The target is a SPOR domain-containing protein from Cyanobacteriota. The site addressed here spans a helix, neighbouring strands and the loops around them, and the binder is an antibody Fv.

Target sequence: MVTRSSSQISLASSSSQSPTSPMEPTPIFSQKLVDRCHILLPDTPKPTSAIYYEGQYYAYVKFFPTVETARQKAALLTQRGNSVLLTRVPKGLVLWVYEPDAQPVSGSVSK

Starting design: VH: QITLKESGPTLVKPTQTLTLTCTVSGFSLKSSTLHWIRQPPGKALEWLGVIWPDGRTVYNAAFMSRLTITKDNSKNQVVLTMNNMDPVDTATYYCAREANKIFAVAYWGQGTLVTVSS VL: DIQMTQSPSSLSASVGDRVTITCKASQDIGDEIAWYQQKPGKAPKLLIYDATTRNTGVPDRFSGSGYGTDFTFTISSLQPEDIATYFCQQIWQETTTFGQGTKLEIK

A model of the two together, with the target as the first chain:
């Protein structure tokens, strides 16, 4: 299992001095540096692609070909109270959402 | 199994306050986004409002002066309160869950018809 | 708010026909549209999301297309059980909105 600190890449270095927009952008990790796995969710009969980060499972949401659209949707979900992550893949970014109801599929976590 | 069920009065007099409760099971309400949507008989769906995981709400402007949505995560309940009911508010009221992986409203309660009449 | 203009408002077709329903958004919403089927006395059922993705268990005859402002929902071969009202919904803004609906009937 890869530790979360070695797999995290932050893009929020400059940040957030707006009175209404404080915050650093959603962090972007290299996908090869995160633990990938499969989980079961209450609403899906098949295993769903996920990542394991800091003791929690984040389910696949959507692929975005551009950073701009990925960050917009990530910011929107964060503003709605979700915990989300982005990972970098060759053709763009993948958005993942924290799923507290996830059940891991045995043997699916990859190093 | 994800379920949502609306409960409350089915008959309300004009000017009274409607209170509907959505009881959920099979998922964590704390991490979920829930909507209230209504449908007057034979008419289109009308979005009323949303409550997000952090408890923040946004309401349809046409209803915001008389609409409140609250939740109690420990009771698995989301509550709609609508003041000053009028016969035009007669509709089936639905609660519905947005799935975080799908930005659409994926899970609907069966709905409850509320009739507003003297 | 983003307005969703759905057409036609009603449609009559025969079993086996290809049926097409359109929605036009008042501004660019990318692929952030959903399509619902509602049978009389029932809650809506999500069929399509993100313009083209079928929800779990939805038959292949249902499909969606479009990007930006112009979106199409298609039933490739109408079946008797497809008689319903169909709604589109923009899911781009926090103040989500529905189209007016299209009532589909069999000739």
């Amino acid at each position: 299992m890869v530790t979360r600190s070695s797999s995290q890449i932050s893009l929020a270095s400059s940040s957030s001095q707006s009175p209404t927009s404080p915050m650093e952008p959603t962090p972007i990790f290299s996908q090869k540096l995160v633990d990938r796995c499969h989980i079961l969710l209450p609403d899906t009969p098949k295993p769903t692609s996920a990542i394991y980060y800091e003791g929690q499972y984040y389910a696949y949401v959507k692929f975005f070909p551009t950073v701009e659209t990925a960050r917009q949707k990530a910011a929107l979900l964060t503003q709605r109270g979700n915990s989300v992550l982005l990972t970098r893949v060759p053709k763009g970014l993948v958005l993942w959402v924290y799923e507290p109801d996830a059940q891991p599929v045995s043997g699916s976590v990859s190093k | 199994q994800i379920t949502l069920k609306e409960s409350g009065p089915t008959l309300v007099k004009p000017t009274q306050t409607l209170t509907l409760t959505c009881t959920v099971s099979g998922f964590s309400l704390k991490s979920s986004t829930l909507h209230w949507i209504r449908q007057p008989p034979g008419k289109a769906l009308e979005w009323l409002g949303v409550i997000w995981p952090d408890g923040r709400t946004v309401y349809n402007a046409a209803f915001m002066s008389r609409l409140t949505i609250t939740k109690d995560n420990s009771k698995n309940q989301v509550v709609l309160t609508m003041n000053n009911m009028d016969p035009v508010d007669t509709a089936t009221y639905y609660c519905a869950r947005e799935a975080n992986k799908i930005f659409a409203v994926a899970y609907w309660g069966q709905g409850t018809l509320v009739t507003v009449s003297s | 708010d983003i307005q969703m203009t759905q057409s036609p408002s009603s449609l009559s077709a025969s079993v086996g026909d290809r049926v097409t329903i359109t929605c036009k958004a008042s501004q660019d919403i990318g692929d952030e549209i959903a399509w619902y089927q509602q049978k009389p006395g029932k809650a809506p059922k999500l069929l399509i999301y993100d313009a083209t993705t079928r929800n779990t268990g939805v038959p292949d005859r249902f499909s969606g297309s479009g990007y930006g402002t112009d979106f199409t929902f298609t039933i490739s071969s109408l079946q008797p059980e497809d008689i319903a009202t169909y709604f589109c919904q923009q899911i781009w803004q926090e103040t989500t909105t529905f189209g007016q609906g299209t009532k589909l009937e069999i000739k």

Residues are numbered sequentially along each chain. Binder residues are marked heavy or light, and unmarked residues belong to the target. All structures and binding effects are computed predictions, not measurements.

At the start, light D31, E32 and D50 form salt bridges with K62, and light E32 also pairs with K73. Heavy W52 lies against R80, which pairs with heavy E98. Each mutant is built on and compared with the working design, the best found so far.

## Mutant 1: heavy D54T and N100W

Heavy D54 grazes Q79, R80 and G81, while heavy N100 has no stable contact. With threonine and tryptophan in their places, the mutant is predicted to bind more weakly and is dropped. It yields no reliable pose, so contacts cannot explain the loss.

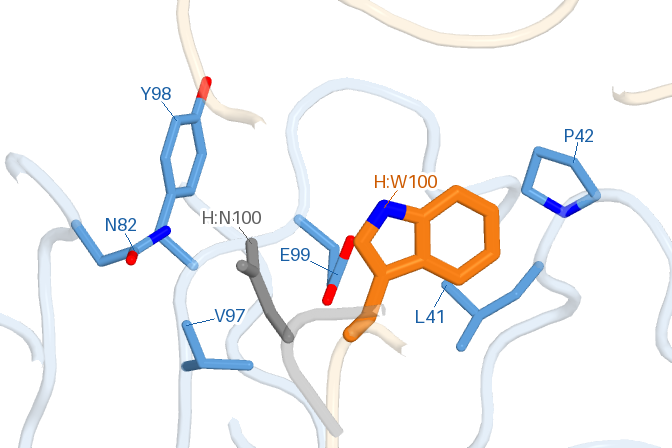
Heavy N100W near N82, V97 and E99, with the old side chain gray, the new one orange and target residues blue. Throughout, dashed lines are the polar contacts of just the one model drawn; the text goes by what most predictions agree on, which may be fewer bonds.

## Mutant 2: heavy N100R and F103M

Arginine replaces the unengaged heavy N100, and methionine replaces heavy F103, which rests against V61, K73 and L77. The mutant is predicted to bind more tightly and becomes the working design. Heavy M103 lies against R80, while heavy R100 only brushes Y60 and V61. A flexible nonpolar chain may fit the helix better than a rigid ring, but either substitution could be responsible.

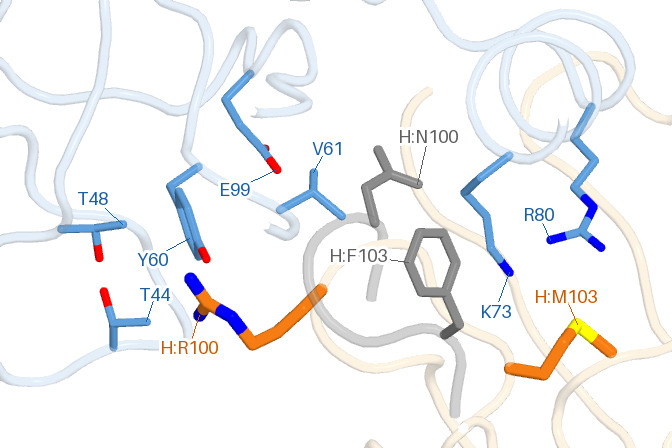
Heavy N100R and F103M, with Y60, V61, K73, R80 and E99.

## Mutant 3: heavy F27W and M103Q

Heavy F27, in slight contact with P42 and D101, becomes tryptophan, and heavy M103, against R80, becomes glutamine. Predicted to bind more weakly, this mutant is set aside. In a shifted pose, heavy W27 meets P42 and D43, heavy Q103 hydrogen-bonds to R80 and heavy K101 reaches N82. These additions may not repay the cost of putting a polar amide beside the helix's leucines.

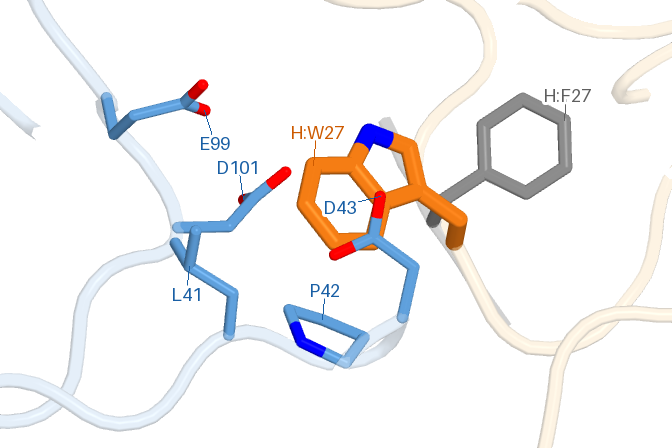
Heavy F27W, with P42, D43 and D101.

## Mutant 4: heavy G26Y and light E94W

Large aromatics replace heavy G26, which grazes P42, and light E94, which grazes Q79 and R80. The result is predicted to bind more weakly, and neither substitution is kept. Crowding is conceivable, but without a dependable pose the cause stays open.

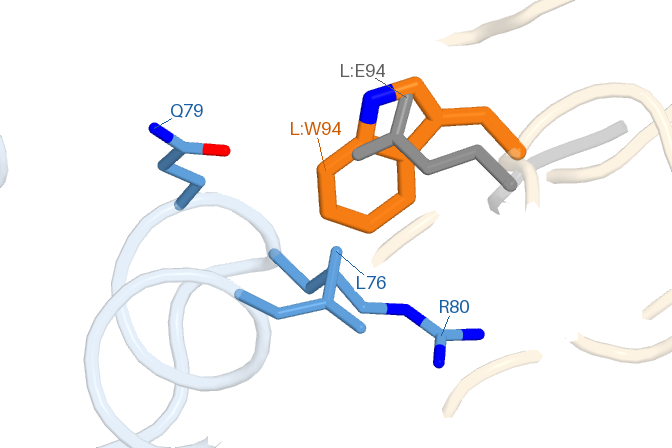
Light E94W, with L76, Q79 and R80.

## Mutant 5: heavy P53N and A99N

Asparagine replaces both heavy P53, which brushes R80 and G81, and heavy A99, which has no lasting contact. This mutant is predicted to bind far more tightly, and both substitutions are carried forward. Heavy N53 hydrogen-bonds to N82 and heavy N99 to D43. The pose shifts, settling heavy F27 against P42 and light E32 against K73, and heavy M103 gains a backbone hydrogen bond to R80. The amides plausibly anchor two separate polar loops of the target, though their shares of the gain are unknown.

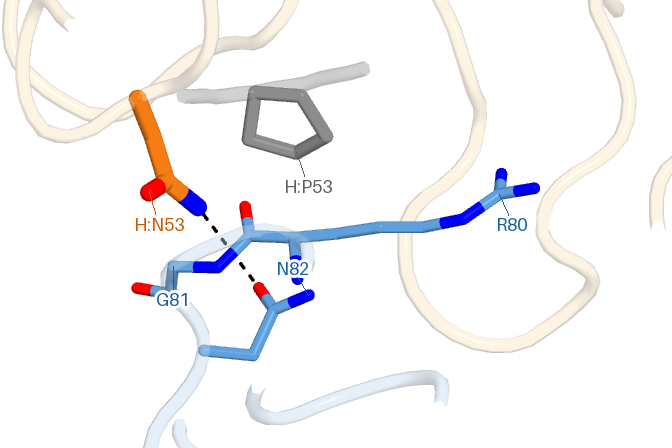
Heavy P53N, with R80, G81 and N82.

## Mutant 6: heavy N99Y and M103D

Tyrosine replaces heavy N99, the partner of D43, and aspartate replaces heavy M103, now nestled among K73, L76, L77 and R80. The mutant is predicted to bind far more weakly and is discarded. Heavy Y99 scarcely reaches D43. Heavy D103 forms a salt bridge with R80, and the shifted pose adds R80 contacts from heavy N53 and D54. However, heavy R56, E98 and R100 lose their bonds to the target's Q79, R80 and N82, respectively. A charge beside two leucines is probably costly, as is losing the hydrogen bond to D43.

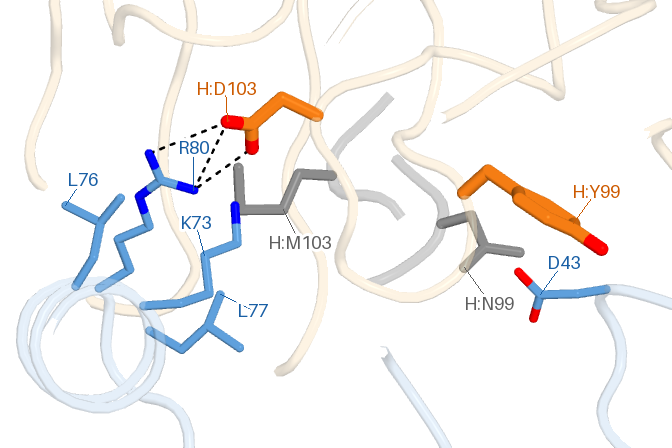
Heavy M103D and N99Y, with D43, K73, L76, L77 and R80.

## Mutant 7: heavy R97A and R100H

Heavy R97 forms a salt bridge with D43, while heavy R100 pairs with E99, hydrogen-bonds to N82 and touches V97. Changing them to alanine and histidine gives a mutant predicted to bind far more weakly, so both arginines stay. Heavy A97 makes no stable contact, and heavy H100 meets V97, E99 and P100, with a hydrogen bond in place of the salt bridge. The pose moves, separating heavy F27 from P42 and light D31 from K62. Removing positive charge opposite two acidic residues is the likely cause.

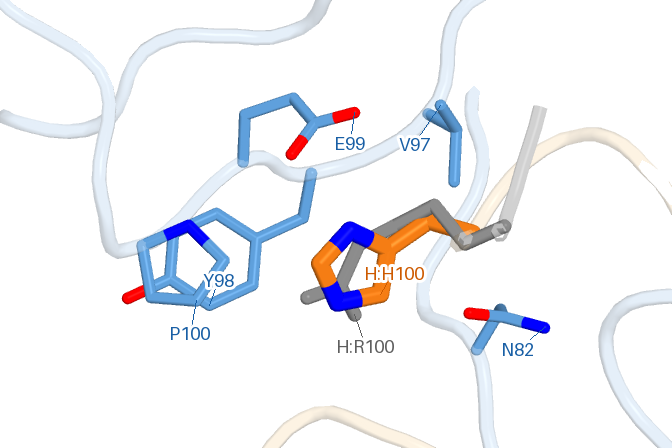
Heavy R100H, with N82, V97, E99 and P100.

## Mutant 8: heavy S31T and K101R

Threonine replaces heavy S31, which rests on P100, and arginine replaces heavy K101, which skims T48, Y60, V61 and V97. Predicted to bind more tightly, the mutant takes over as the working design. Heavy T31 stays on P100, while heavy R101 lies against L41 and A59 and forms salt bridges with both D43 and E99. At R80, light W92 gains a backbone hydrogen bond as heavy E98 and M103 lose their bonds. Arginine's broad guanidinium group may span the two acids better than lysine's amine, although the threonine could also contribute.

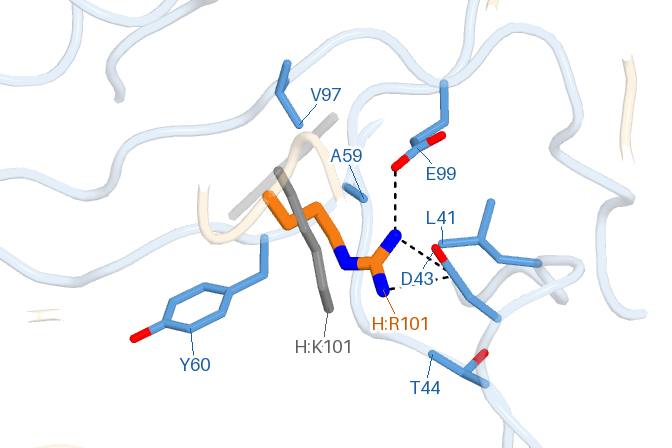
Heavy K101R, with L41, D43, A59 and E99.

## Mutant 9: heavy D54N and light E94I

Heavy D54, grazing G81, becomes asparagine, and light E94, resting on Q79, becomes isoleucine. This pair is predicted to bind more weakly and is not retained. Heavy N54 still grazes G81, and light I94 only brushes Q79 and R80. Heavy E98 regains R80, but the hydrogen bonds from heavy R56 to Q79 and light W92 to R80 disappear. A looser hold on Q79 may contribute.

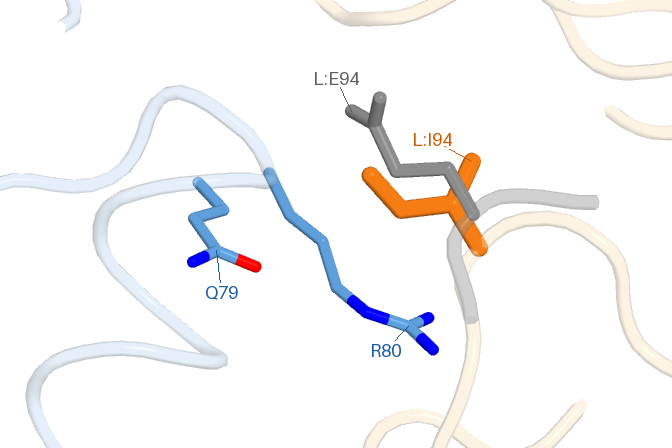
Light E94I, with Q79 and R80.

## Mutant 10: heavy W52L and light Q93L

Leucine replaces both heavy W52, which lies against R80, and light Q93, which scarcely reaches it. The mutant is predicted to bind about as tightly, and the working design stands. In a shifted pose, heavy L52 keeps the R80 contact, while light L93 touches S14, S15 and P19 and makes a backbone hydrogen bond to R80. Light I91 and W92 lose theirs, so gains and losses may cancel.

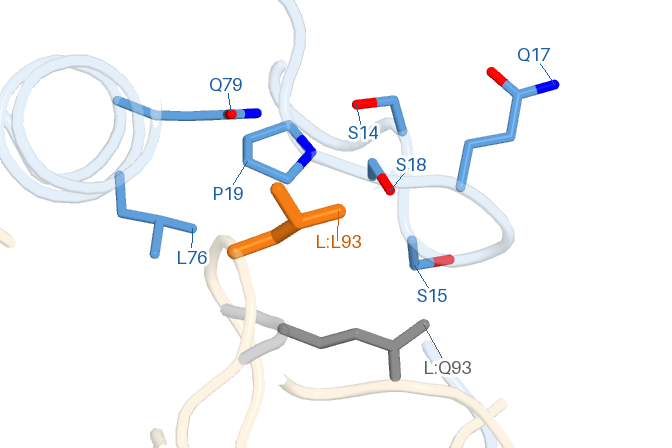
Light Q93L near S14, S15 and P19, with the old binder laid onto the new pose.

## Mutant 11: light G30S and I91L

Serine replaces light G30, which has no stable contact, and leucine replaces light I91, whose backbone bonds to R80. Predicted binding is essentially unchanged, and neither is adopted. Light S30 hydrogen-bonds to Q72, light L91 preserves the backbone bond, and heavy R100 slips off P100. The added hydrogen bond may do little more than replace one to water.

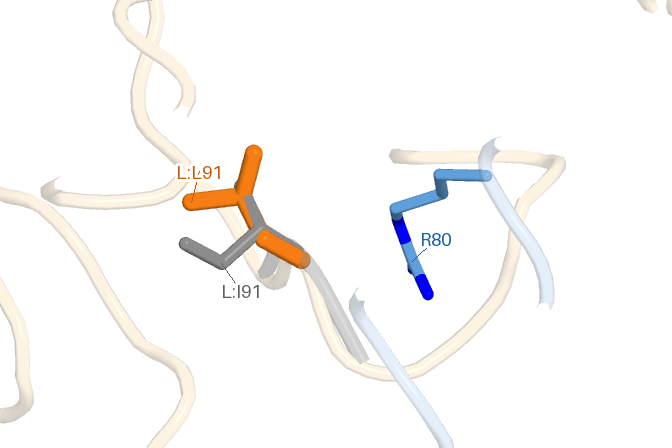
Light I91L, with R80.

## Mutant 12: heavy W52L and light D31T

Heavy W52, against R80, again becomes leucine, while threonine replaces light D31, a salt-bridge partner of K62. The mutant is predicted to bind comparably and is left aside. The new residues only graze R80 and K62. Light I91 and W92 lose their bonds to R80, but heavy E98 regains its salt bridge and heavy D54 meets G81. The light D31 bridge appears dispensable here, perhaps because light D50 also pairs with K62.

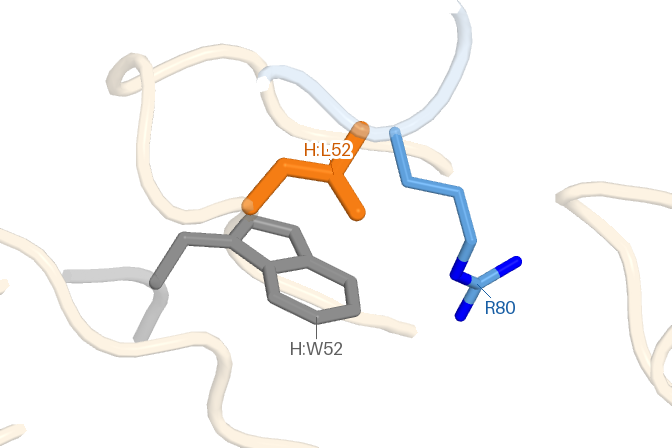
Heavy W52L, with R80.

## Mutant 13: heavy W52L and light T95A

The same substitution beside R80 is paired with alanine at light T95, which has no lasting contact. The mutant is predicted to bind much like the working design, which stays. Heavy L52 brushes R80 and light A95 remains unengaged. Heavy E98 and M103 regain bonds to R80 as light W92 loses one, suggesting that this arginine can trade partners at little cost.

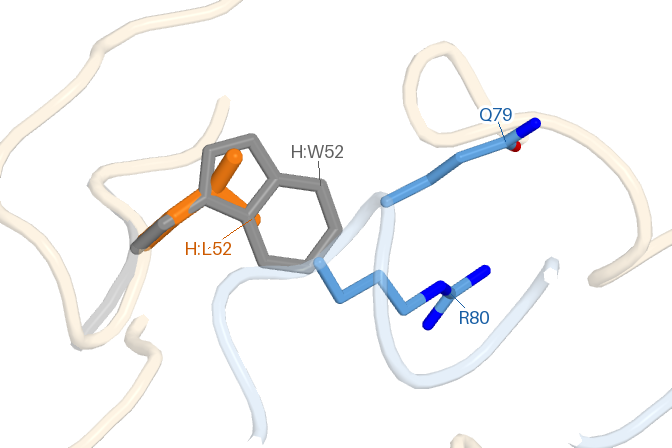
Heavy W52L, with Q79 and R80.

## Mutant 14: heavy G26M and W52L

Methionine replaces heavy G26, at the edge of P42, and leucine replaces heavy W52, against R80. No clear change in binding is predicted, and the pair is not kept. Both new side chains make only glancing contact. Heavy D54 meets G81, and R80 exchanges light W92 for heavy E98, which may offset the missing ring.

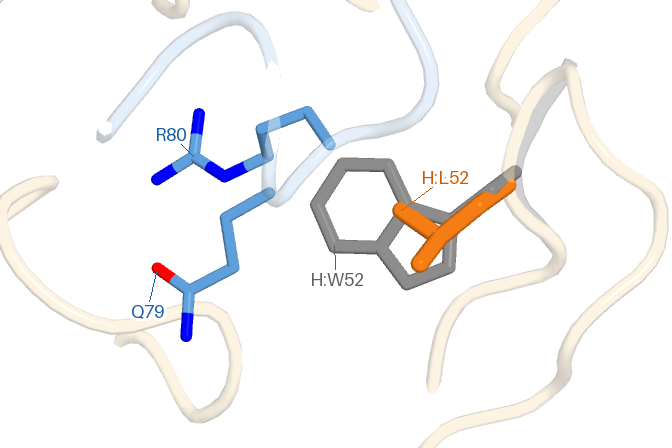
Heavy W52L, shown beside Q79 and R80.

## Mutant 15: heavy R100L and light E94A

Leucine replaces heavy R100, which bonds to N82 and E99 and lies along V97 and P100. Alanine replaces light E94, which rests on Q79. The mutant is predicted to bind far more weakly and is rejected. Heavy L100 merely skims L77, N82, Y98 and E99, and light A94 leaves Q79 and grazes S15. Leucine can supply neither the salt bridge nor the hydrogen bond, a likely cause that agrees with mutant 7, although neither mutant isolates this position.

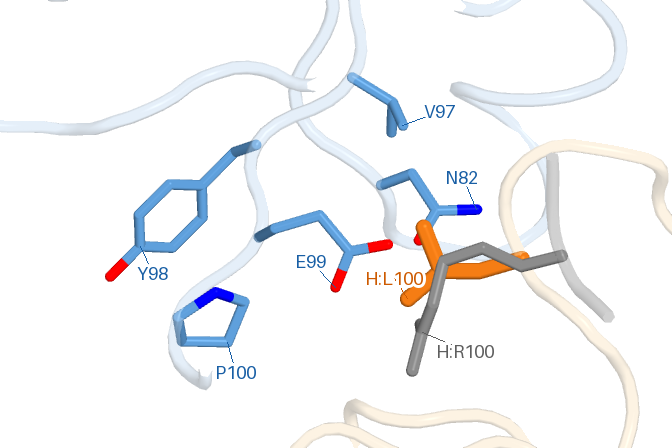
Heavy R100L, with N82, V97, E99 and P100.

## Mutant 16: heavy W52E and light E94Y

Heavy W52, against R80, becomes glutamate, and light E94, against Q79, becomes tyrosine. Together they give a mutant predicted to bind far more weakly, and the working design is unchanged. Heavy E52 and E98 both form salt bridges with R80, and light Y94 lies against Q79 and R80. However, heavy I2 and F27 leave P42, and light I91 loses its bond to R80. Clustered negative charge or added bulk around R80 may outweigh the new contacts.

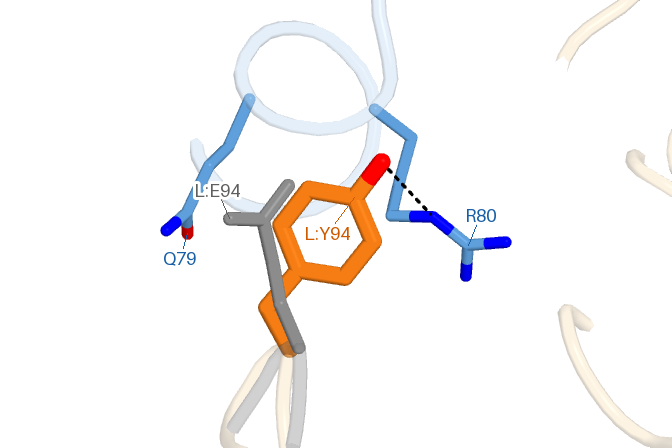
Light E94Y, with Q79 and R80.

## Mutant 17: light I91L and E94V

Leucine replaces light I91, bonded through its backbone to R80, and valine replaces light E94, against Q79. Predicted to bind about equally well, the mutant is not carried forward. Both contacts survive, and R80 again swaps light W92 for heavy E98 and M103. Valine seems able to maintain the Q79 contact without a charge.

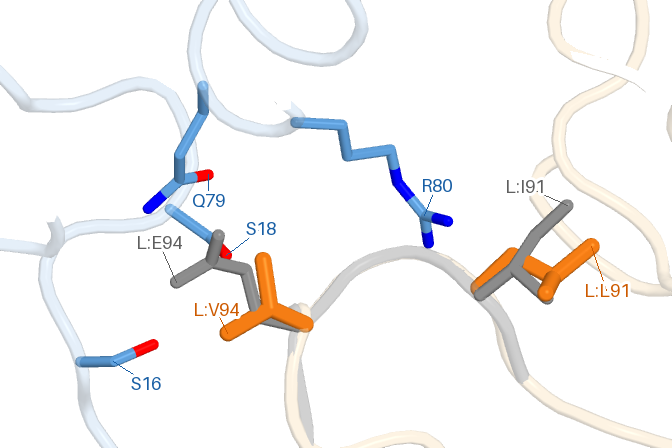
Light E94V and I91L near Q79 and R80, with the old binder laid onto the new pose.

## Final design

Mutant 8 is the best overall and is predicted to bind far more tightly than the start, with a confidently modelled interface. It carries heavy S31T, P53N, A99N, N100R, K101R and F103M, with the light chain unchanged.

Final sequence: VH: QITLKESGPTLVKPTQTLTLTCTVSGFSLKTSTLHWIRQPPGKALEWLGVIWNDGRTVYNAAFMSRLTITKDNSKNQVVLTMNNMDPVDTATYYCARENRRIMAVAYWGQGTLVTVSS VL: DIQMTQSPSSLSASVGDRVTITCKASQDIGDEIAWYQQKPGKAPKLLIYDATTRNTGVPDRFSGSGYGTDFTFTISSLQPEDIATYFCQQIWQETTTFGQGTKLEIK

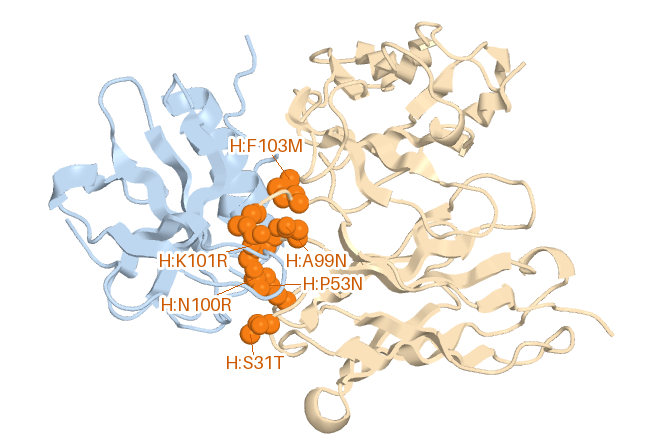
The final complex, with the target pale blue, the binder pale orange and side chains that differ from the start as orange spheres.

## What the predictions favor

Because substitutions come in pairs, preferences at single positions are inferences. The predictions favor arginines at heavy 97, 100 and 101 facing the acidic D43 and E99, and a flexible nonpolar residue at heavy 103 against L76, L77 and the stems of K73 and R80. They also favor small amides at heavy 53, bonding to N82, and heavy 99, although the latter's bond to D43 is not among the final contacts.

On the basic side of the site, light D31, E32 and D50 complement K62 and K73, while the backbones of light I91 and W92 hold R80. Heavy 52 accepts tryptophan or leucine, and light 94 accepts glutamate or valine.

The predictions disfavor removing the CDR-H3 arginines, putting polar or acidic residues at heavy 103, and combinations that place glutamate at heavy 52 or a large aromatic at light 94. An extra salt bridge to R80 is no guarantee of tighter predicted binding, especially where it replaces a nonpolar side chain.